Researcher: Which surface does this 67-residue minibinder cover? Its target is an Arc-like DNA binding domain-containing protein from Paracoccaceae.

Target: MSDGKPGRGSDQFALRLPDGMRDRIKAAADTNNRSMNAEIVATLERAYPVPKRASDFDKVISQVMADGVTRSIERPDTTVYFSKTEDGRVILDVVDNAEIRDT

Starting binder: RRESVRFYFESDGLSERAIERALARIVEDEEELEELLRLMEEYVRMSDRFLRKLARVRRRVAARLAA

Predicted structure:
């Protein structure tokens, strides 16, 4: 397990490639203007993405769609309001907290 | 003066800069950005012109979050 220290090749192992695969990877890397290592890592990231976790946006929108009650998510300088329209869509209002704060 | 931005159908009047600032203030990382954009495409009616602006802005916001 990596400790988050910056550095190249922090996790590595040897990989044997079938005949012809090295050349195909090289060609793709050249097309994408990056090293073979970068090409392989990008491909693996697509095949094995970091698991998605539920976001606050997904939860809030689901609740708004279910009952039609306007809800918000607060950020340090900004608040986002989520409202349901009569035709079943969502409006996002991104508002500067200085404009809405009255305390 | 007004710092509010509304995302709803026919938001074609929003500049790329306004969109960029709004998104950067409400998402905390690239994962949240991509999730918010998918949810907007699903639930917020947007014009083709606005969607093309959003695609360009997405790259700039992602770069800011990665920095």
């Amino acid at each position: 397990m990596s400790d988050g220290k910056p550095g190249r090749g922090s996790d590595q192992f040897a990989l044997r490639l079938p005949d012809g695969m090295r050349d195909r990877i090289k060609a793709a890397a050249d097309t994408n203007n990056r090293s073979m290592n970068a090409e392989i890592v990008a491909t693996l990231e697509r095949a094995y993405p970091v698991p998605k976790r539920a976001s606050d946006f997904d939860k809030v929108i689901s609740q708004v769609m279910a009952d039609g009650v306007t809800r918000s998510i607060e950020r340090p300088d900004t608040t986002v309001y989520f409202s349901k329209t009569e035709d079943g869509r969502v409006i996002l209002d991104v508002v500067d907290n200085a404009e809405i704060r009255d305390t | 003066r007004r710092e509010s931005v509304r995302f709803y159908f026919e938001s074609d009047g929003l500049s790329e800069r306004a969109i960029e600032r709004a998104l950067a203030r409400i998402v905390e990382d690239e994962e949240e950005l991509e999730e918010l954009l998918r949810l907007m495409e699903e639930y917020v009616r947007m014009s083709d012109r606005f969607l093309r602006k959003l695609a360009r802005v997405r790259r700039r916001v992602a770069a800011r979050l990665a920095a």

Modeller: It covers a strand running from target Val90 to Asp96 and a neighbouring hydrophobic patch of Phe57, Ile61 and Met65. The binder's first strand pairs with the former, and its second helix lies on the latter. All structures and effects here are computed predictions, with no binding measured.

Researcher: Take the first step: binder glutamate 3 to isoleucine, phenylalanine 7 to serine, glutamate 31 to leucine and arginine 45 to phenylalanine.

Modeller: Phe7 contacts target Leu92 and Val94, Glu3 and Arg45 sit near like charges, and Glu31 has no steady partner. The predicted effect is strongly negative. The binder cannot be placed reliably, possibly because serine strips hydrophobic support from the paired strands.

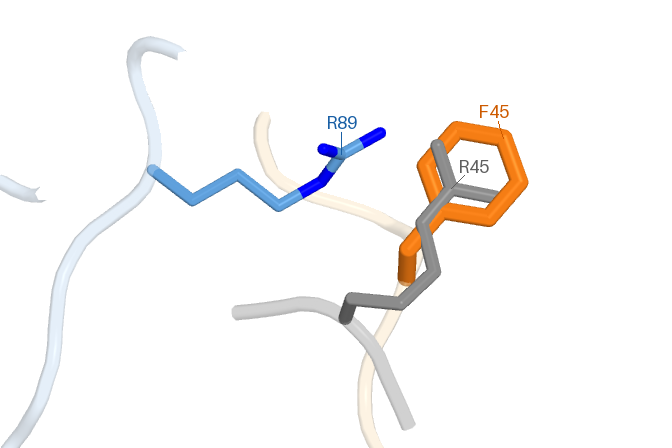
Arginine 45 to phenylalanine near target Arg89, overlaid on the earlier pose, with the old side chain gray, the new orange and the target blue. These views use one predicted model apiece and draw its polar contacts as dashes; the description keeps to bonds found in a majority of the models.

Researcher: What about isoleucine 26 to glutamine, with glutamate 31, glutamate 35 and arginine 45 each to tryptophan?

Modeller: Ile26 rests against target Val80 and Val94, and Glu35 lies near target Asp58. This has a strongly negative predicted effect, leaving no dependable pose. Polar glutamine may suit those valines poorly, though the bulky tryptophans could also interfere.

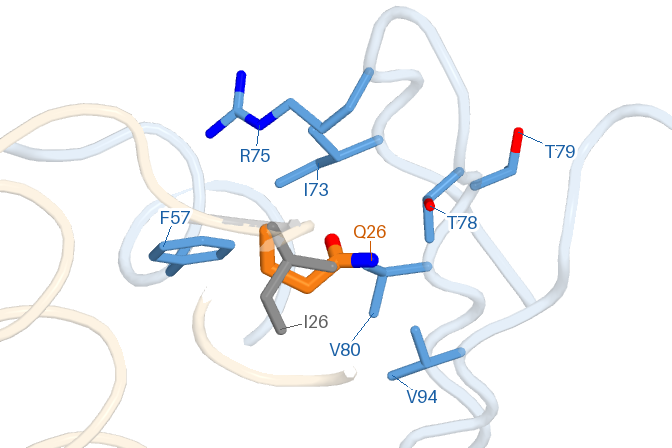
Isoleucine 26 to glutamine, overlaid near target Val80 and Val94.

Researcher: And phenylalanine 7 to tryptophan, glutamate 35 to glutamine, leucine 39 to alanine and tyrosine 43 to leucine?

Modeller: Leu39 and Tyr43, on the second helix, cover the target's hydrophobic patch. The prediction is strongly negative. No convincing complex forms, perhaps because smaller side chains leave that patch uncovered.

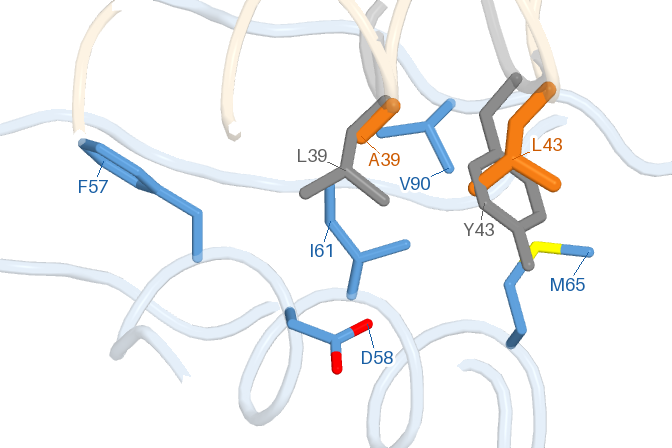
Tyrosine 43 to leucine and leucine 39 to alanine, overlaid near target Phe57, Ile61 and Met65.

Researcher: Glutamate 3 to alanine with phenylalanine 9 to proline?

Modeller: Both occupy loops, Glu3 against target Asp96 and Phe9 without steady contact. The predicted effect is neutral, so the start remains the running best. Ala3 only grazes the target while Pro9 meets target Arg89, possibly an even trade.

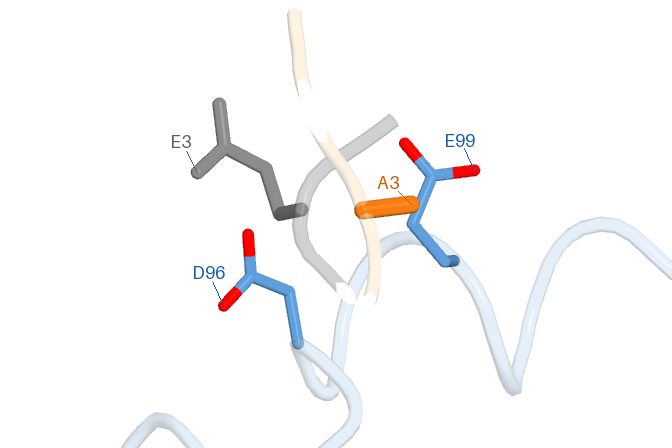
Glutamate 3 to alanine beside target Asp96 and Glu99.

Researcher: How about serine 4 to histidine, glutamate 42 to isoleucine, valine 44 to methionine and methionine 46 to proline?

Modeller: Ser4 touches target Val95, Val44 brushes the target strand, and the others lack steady partners. The predicted effect is positive, making this the running best. His4 hydrogen-bonds to target Asp93 and Ile42 leans on target Arg46, while Met44 and Pro46 make only light contact. The first two plausibly help, but neither is isolated.

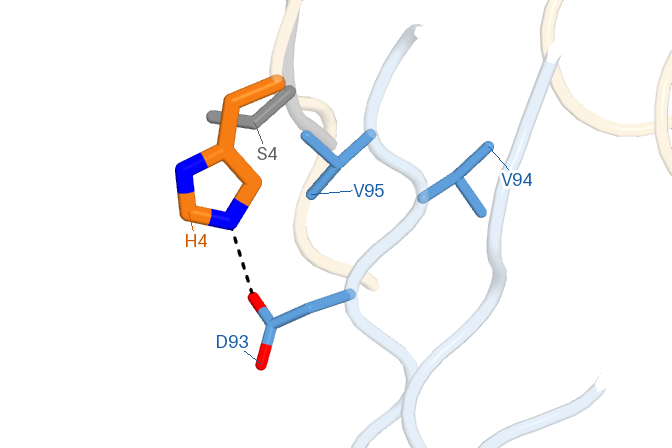
Serine 4 to histidine, overlaid on the new pose beside target Asp93 and Val95.

Researcher: From there, arginine 1 to serine, glutamate 10 to glutamine, glutamate 32 to aspartate and tyrosine 43 to leucine?

Modeller: Arg1 grazes target Asp96, Glu10 hydrogen-bonds to target Asn33, Glu32 pairs with target Arg75, and Tyr43 spans target Arg46, Ile61, Met65 and Val90. A large negative effect is predicted. Asp32 keeps its salt bridge, but Gln10 loses its bond and Leu43 holds only target Val90. Leucine probably lacks the ring's reach.

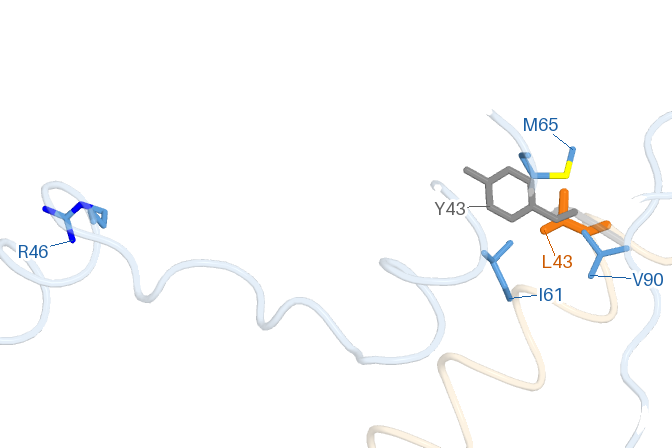
Tyrosine 43 to leucine among target Arg46, Ile61, Met65 and Val90.

Researcher: Glutamate 3 to asparagine, arginine 6 to valine, phenylalanine 7 to tryptophan and aspartate 29 to threonine?

Modeller: Glu3 and Phe7 bond to the target strand's backbone, Arg6 salt-bridges target Asp93, and Asp29 is free. The step is predicted to be negative. Those bonds and the bridge disappear, suggesting loosened strand pairing.

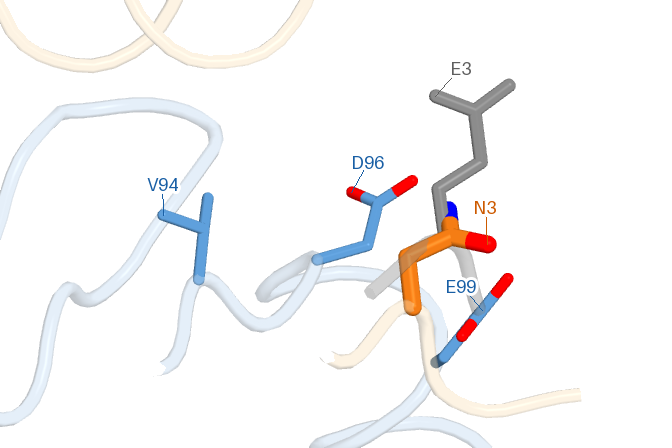
Glutamate 3 to asparagine near target Val94, Asp96 and Glu99.

Researcher: What of arginine 6 to glutamate and tyrosine 43 to aspartate?

Modeller: These face target Asp93 and the hydrophobic patch, respectively. The predicted effect is sharply negative, with no reliable placement. Likely causes are acid facing acid and a charge buried in a nonpolar surface.

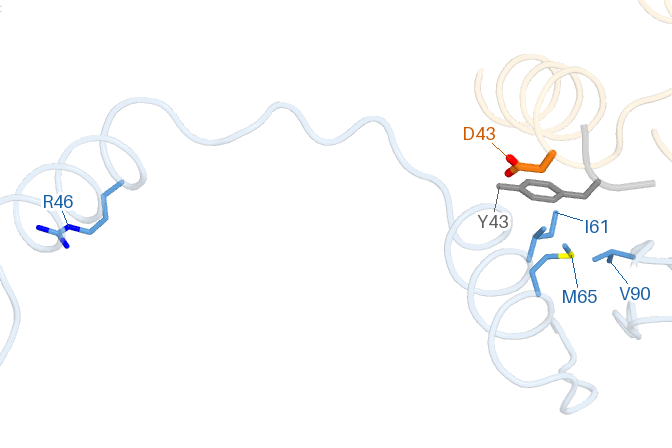
Tyrosine 43 to aspartate with target Ile61, Met65 and Val90.

Researcher: Histidine 4 to serine, leucine 36 to alanine, arginine 38 to serine and methionine 44 to phenylalanine?

Modeller: His4 bonds to target Asp93, Leu36 joins target Phe57 and Leu92, Arg38 neighbours target Lys52, and Met44 skims the strand. The prediction turns strongly negative and the pose becomes uncertain. Since the start tolerated Ser4, a cavity at 36 or crowding at 44 seems the likelier cause.

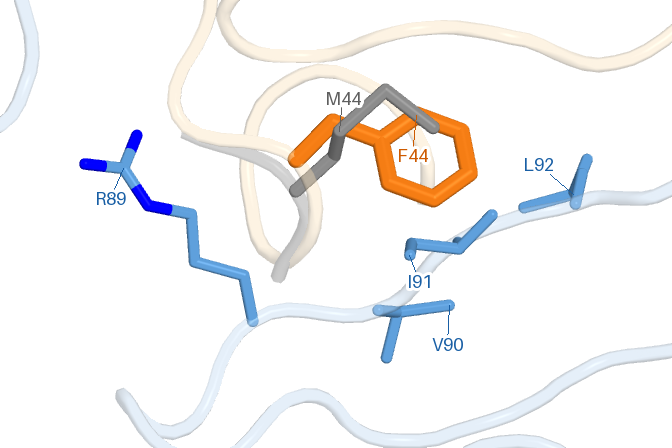
Methionine 44 to phenylalanine, overlaid near target Arg89, Val90 and Leu92.

Researcher: Consider glutamate 3 to glutamine, phenylalanine 7 to alanine, glutamate 34 to threonine and arginine 45 to glutamine.

Modeller: Glu3 and Phe7 hold the target strand, Glu34 is free, and Arg45 contacts target Asn32, Arg34 and Arg89. Here the predicted effect is negative. The binder shifts, Gln3 bonds to target Val94, Gln45 touches target Arg89, and Ala7 loses contact, probably being too small an anchor.

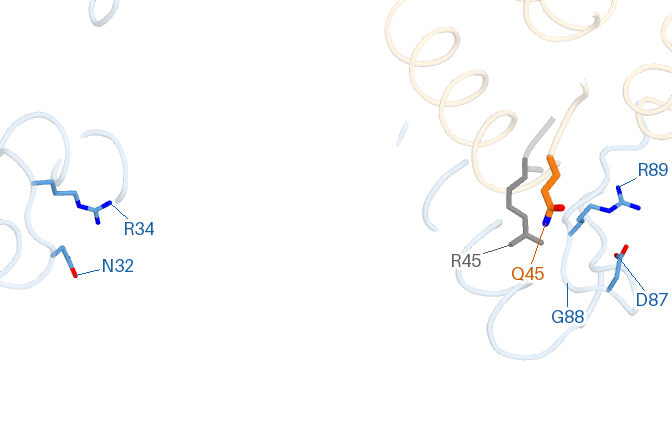
Arginine 45 to glutamine near target Asn32, Arg34 and Arg89.

Researcher: Glutamate 28 to histidine, leucine 39 to glutamine, arginine 45 to valine and arginine 52 to lysine?

Modeller: Glu28 pairs with target Arg75, Leu39 covers target Phe57 and Ile61, Arg45 reaches target Asn32 and Arg34, and Arg52 is free. The computed effect is negative. His28 loses the salt bridge, Val45 keeps just a backbone bond, and Gln39 hydrogen-bonds to target Asp58 but leaves Phe57. Reduced packing may be responsible.

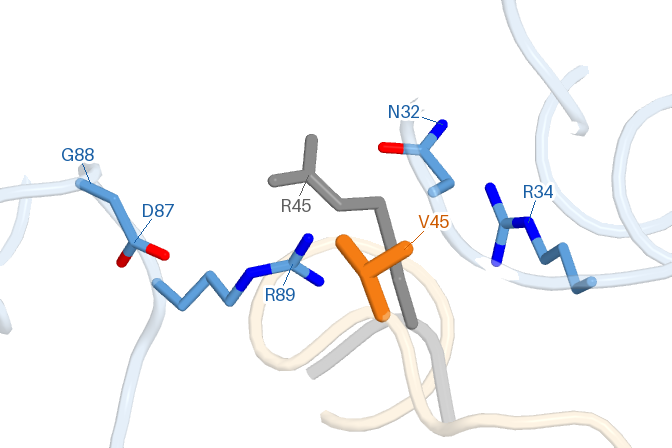
Arginine 45 to valine near target Asn32, Arg34 and Arg89.

Researcher: Isoleucine 42 to leucine, arginine 45 to glutamate, aspartate 48 to glutamate and arginine 52 to threonine?

Modeller: Ile42 touches target Arg46, while Arg45 and Asp48 engage the loop around target Arg34. The predicted effect is negligible, and nothing is kept. Leu42 finds target Val41 and Glu45 bonds to target Ser35, perhaps offsetting the contacts lost at 48.

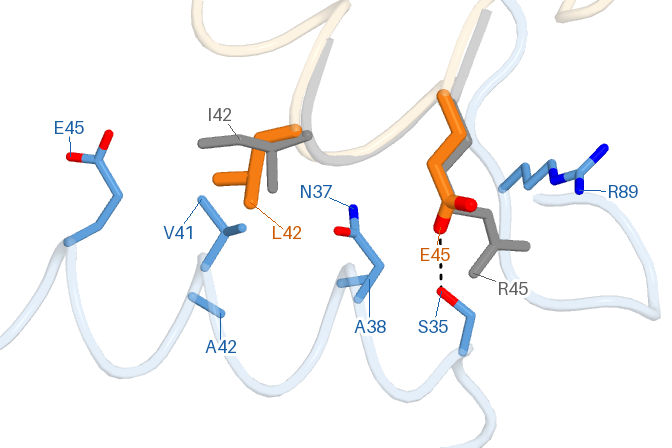
Arginine 45 to glutamate and isoleucine 42 to leucine, overlaid on the new pose near target Ser35 and Val41.

Researcher: And glutamate 28 to arginine with glutamate 41 to methionine?

Modeller: Glu28 has its bridge to target Arg75, and Glu41, on the second helix, lies near target Glu45. A positive predicted effect makes this the running best. Met41 settles against target Ala38, Val41 and Ala42. Exchanging repulsion for hydrophobic packing probably outweighs placing Arg28 beside another arginine.

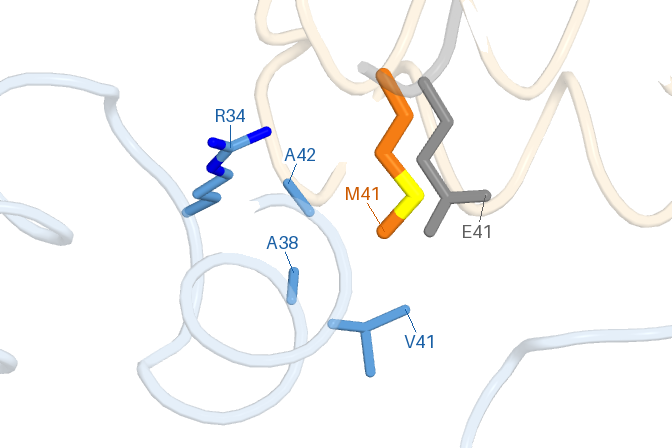
Glutamate 41 to methionine with target Ala38, Val41 and Ala42.

Researcher: Phenylalanine 9 to leucine and leucine 39 to methionine?

Modeller: Phe9 now touches target Arg89, and Leu39 meets target Phe57, Asp58 and Ile61. The pair is strongly negative in the prediction. Leu9 keeps its partner, but Met39 retains only Ile61, suggesting that branched leucine fits this patch better.

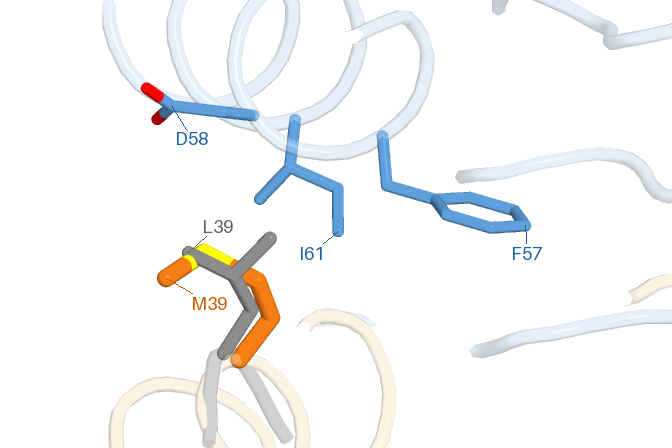
Leucine 39 to methionine beside target Phe57, Asp58 and Ile61.

Researcher: Histidine 4 to arginine and glutamate 35 to aspartate?

Modeller: His4 contacts target Asp93 and Val95, and Glu35 neighbours target Asp58. Essentially no change is predicted, so the running best stands. Arg4 gives up target Asp93 while Asp35 bonds to target Ser55, which may compensate.

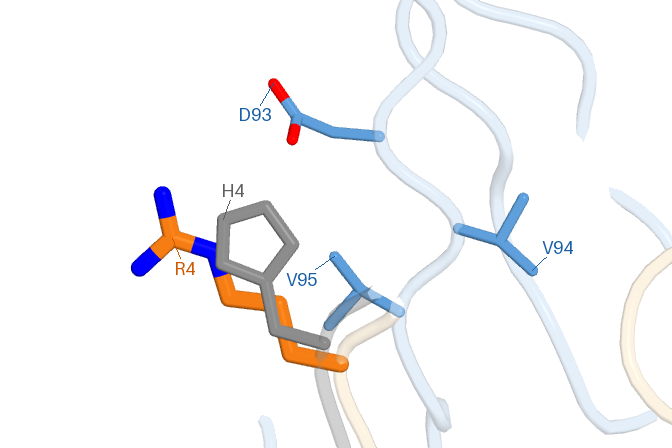
Histidine 4 to arginine beside target Asp93 and Val95.

Researcher: Phenylalanine 7 to lysine, arginine 25 to lysine, isoleucine 26 to tryptophan and arginine 28 to histidine?

Modeller: Phe7 and Ile26 face hydrophobic target strand residues, Arg25 pairs with target Asp96, and Arg28 touches target Arg75. The predicted effect is heavily negative. No trustworthy pose emerges, plausibly from buried charge at 7 or excess bulk at 26.

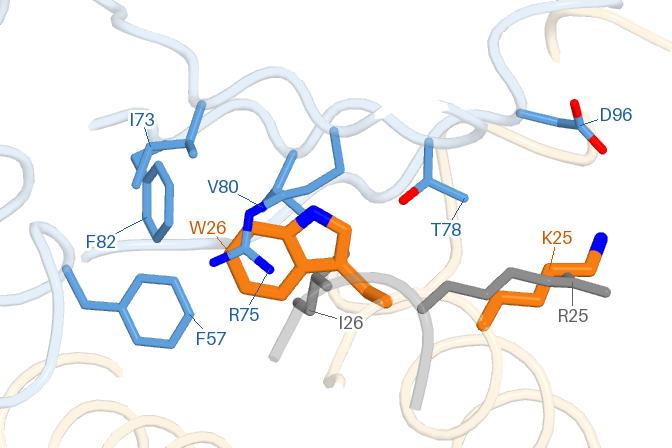
Isoleucine 26 to tryptophan and arginine 25 to lysine near target Arg75, Val80 and Asp96.

Researcher: Arginine 1 to serine, glutamate 3 to alanine, phenylalanine 7 to leucine and arginine 49 to glutamate?

Modeller: Neither arginine has a steady partner, while Glu3 adjoins target Asp96 and Phe7 target Leu92. The predicted effect is positive, and these mutations are kept. Leu7 preserves the backbone bond and packing, and Ala3 nestles against target Asp96 and Glu99. Relieved repulsion may contribute, although Ala3 earlier appeared in a neutral step.

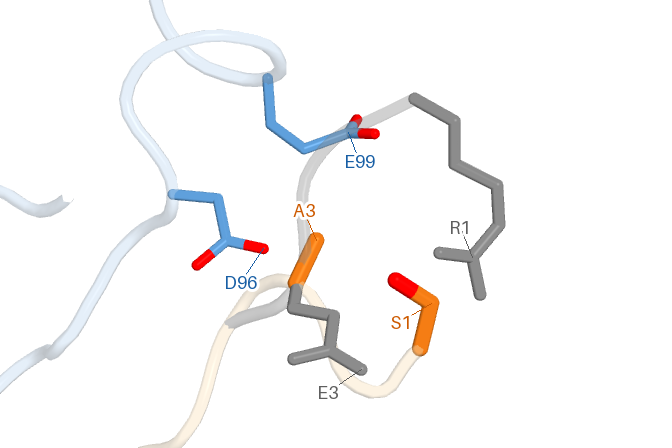
Glutamate 3 to alanine and arginine 1 to serine with target Asp96 and Glu99.

Researcher: Glutamate 31 to aspartate and leucine 51 to arginine?

Modeller: They only brush target Arg53 and Ala38, respectively. The prediction is neutral, and neither is kept. Both replacements lack steady contacts, so these positions seem peripheral.

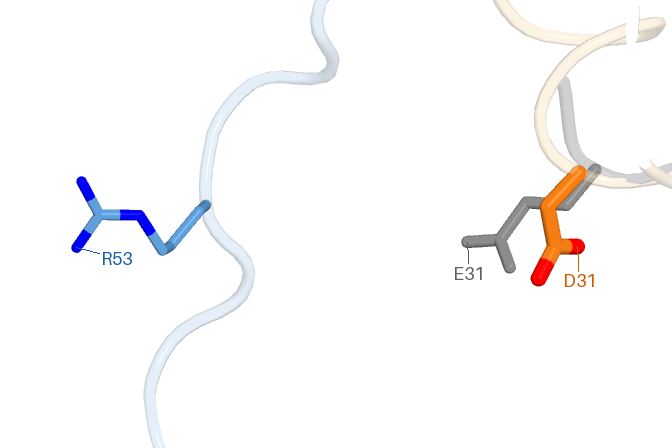
Glutamate 31 to aspartate near target Arg53.

Researcher: Which design is best overall?

Modeller: The one combining the three positive steps, predicted to be far better than the start: SRAHVRLYFESDGLSERAIERALARIVRDEEELEELLRLMMIYMRPSDEFLRKLARVRRRVAARLAA

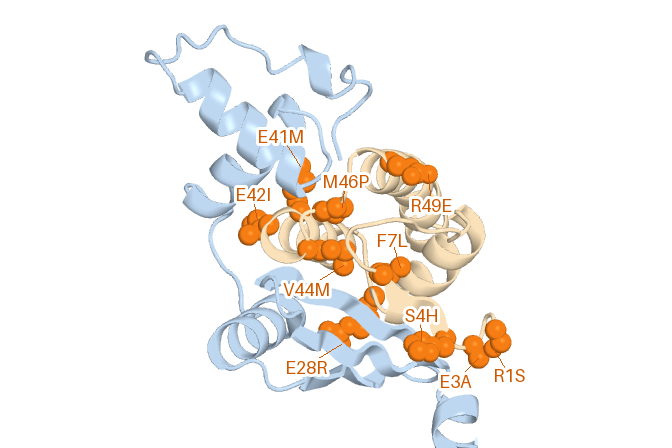
The final complex, with the target pale blue, the binder pale orange and changed side chains as orange spheres.

Researcher: So what does this target want?

Modeller: The predictions favor a paired strand, with binder His4 and Arg6 engaging target Asp93 and leucine or phenylalanine at 7 against target Leu92. They favor binder Ile26 against the target's valines, and binder Leu36, Leu39 and aromatic Tyr43 over its hydrophobic patch. Near the target's acidic residues, they lean toward nonpolar side chains at binder positions 3, 41 and 42 in place of glutamates.

Because mutations came in groups, these preferences are inferences. The predictions argue against tiny, polar or oversized residues at 7, polarity or bulk at 26, an acid at 6, and shrinking or reshaping 36, 39 and 43.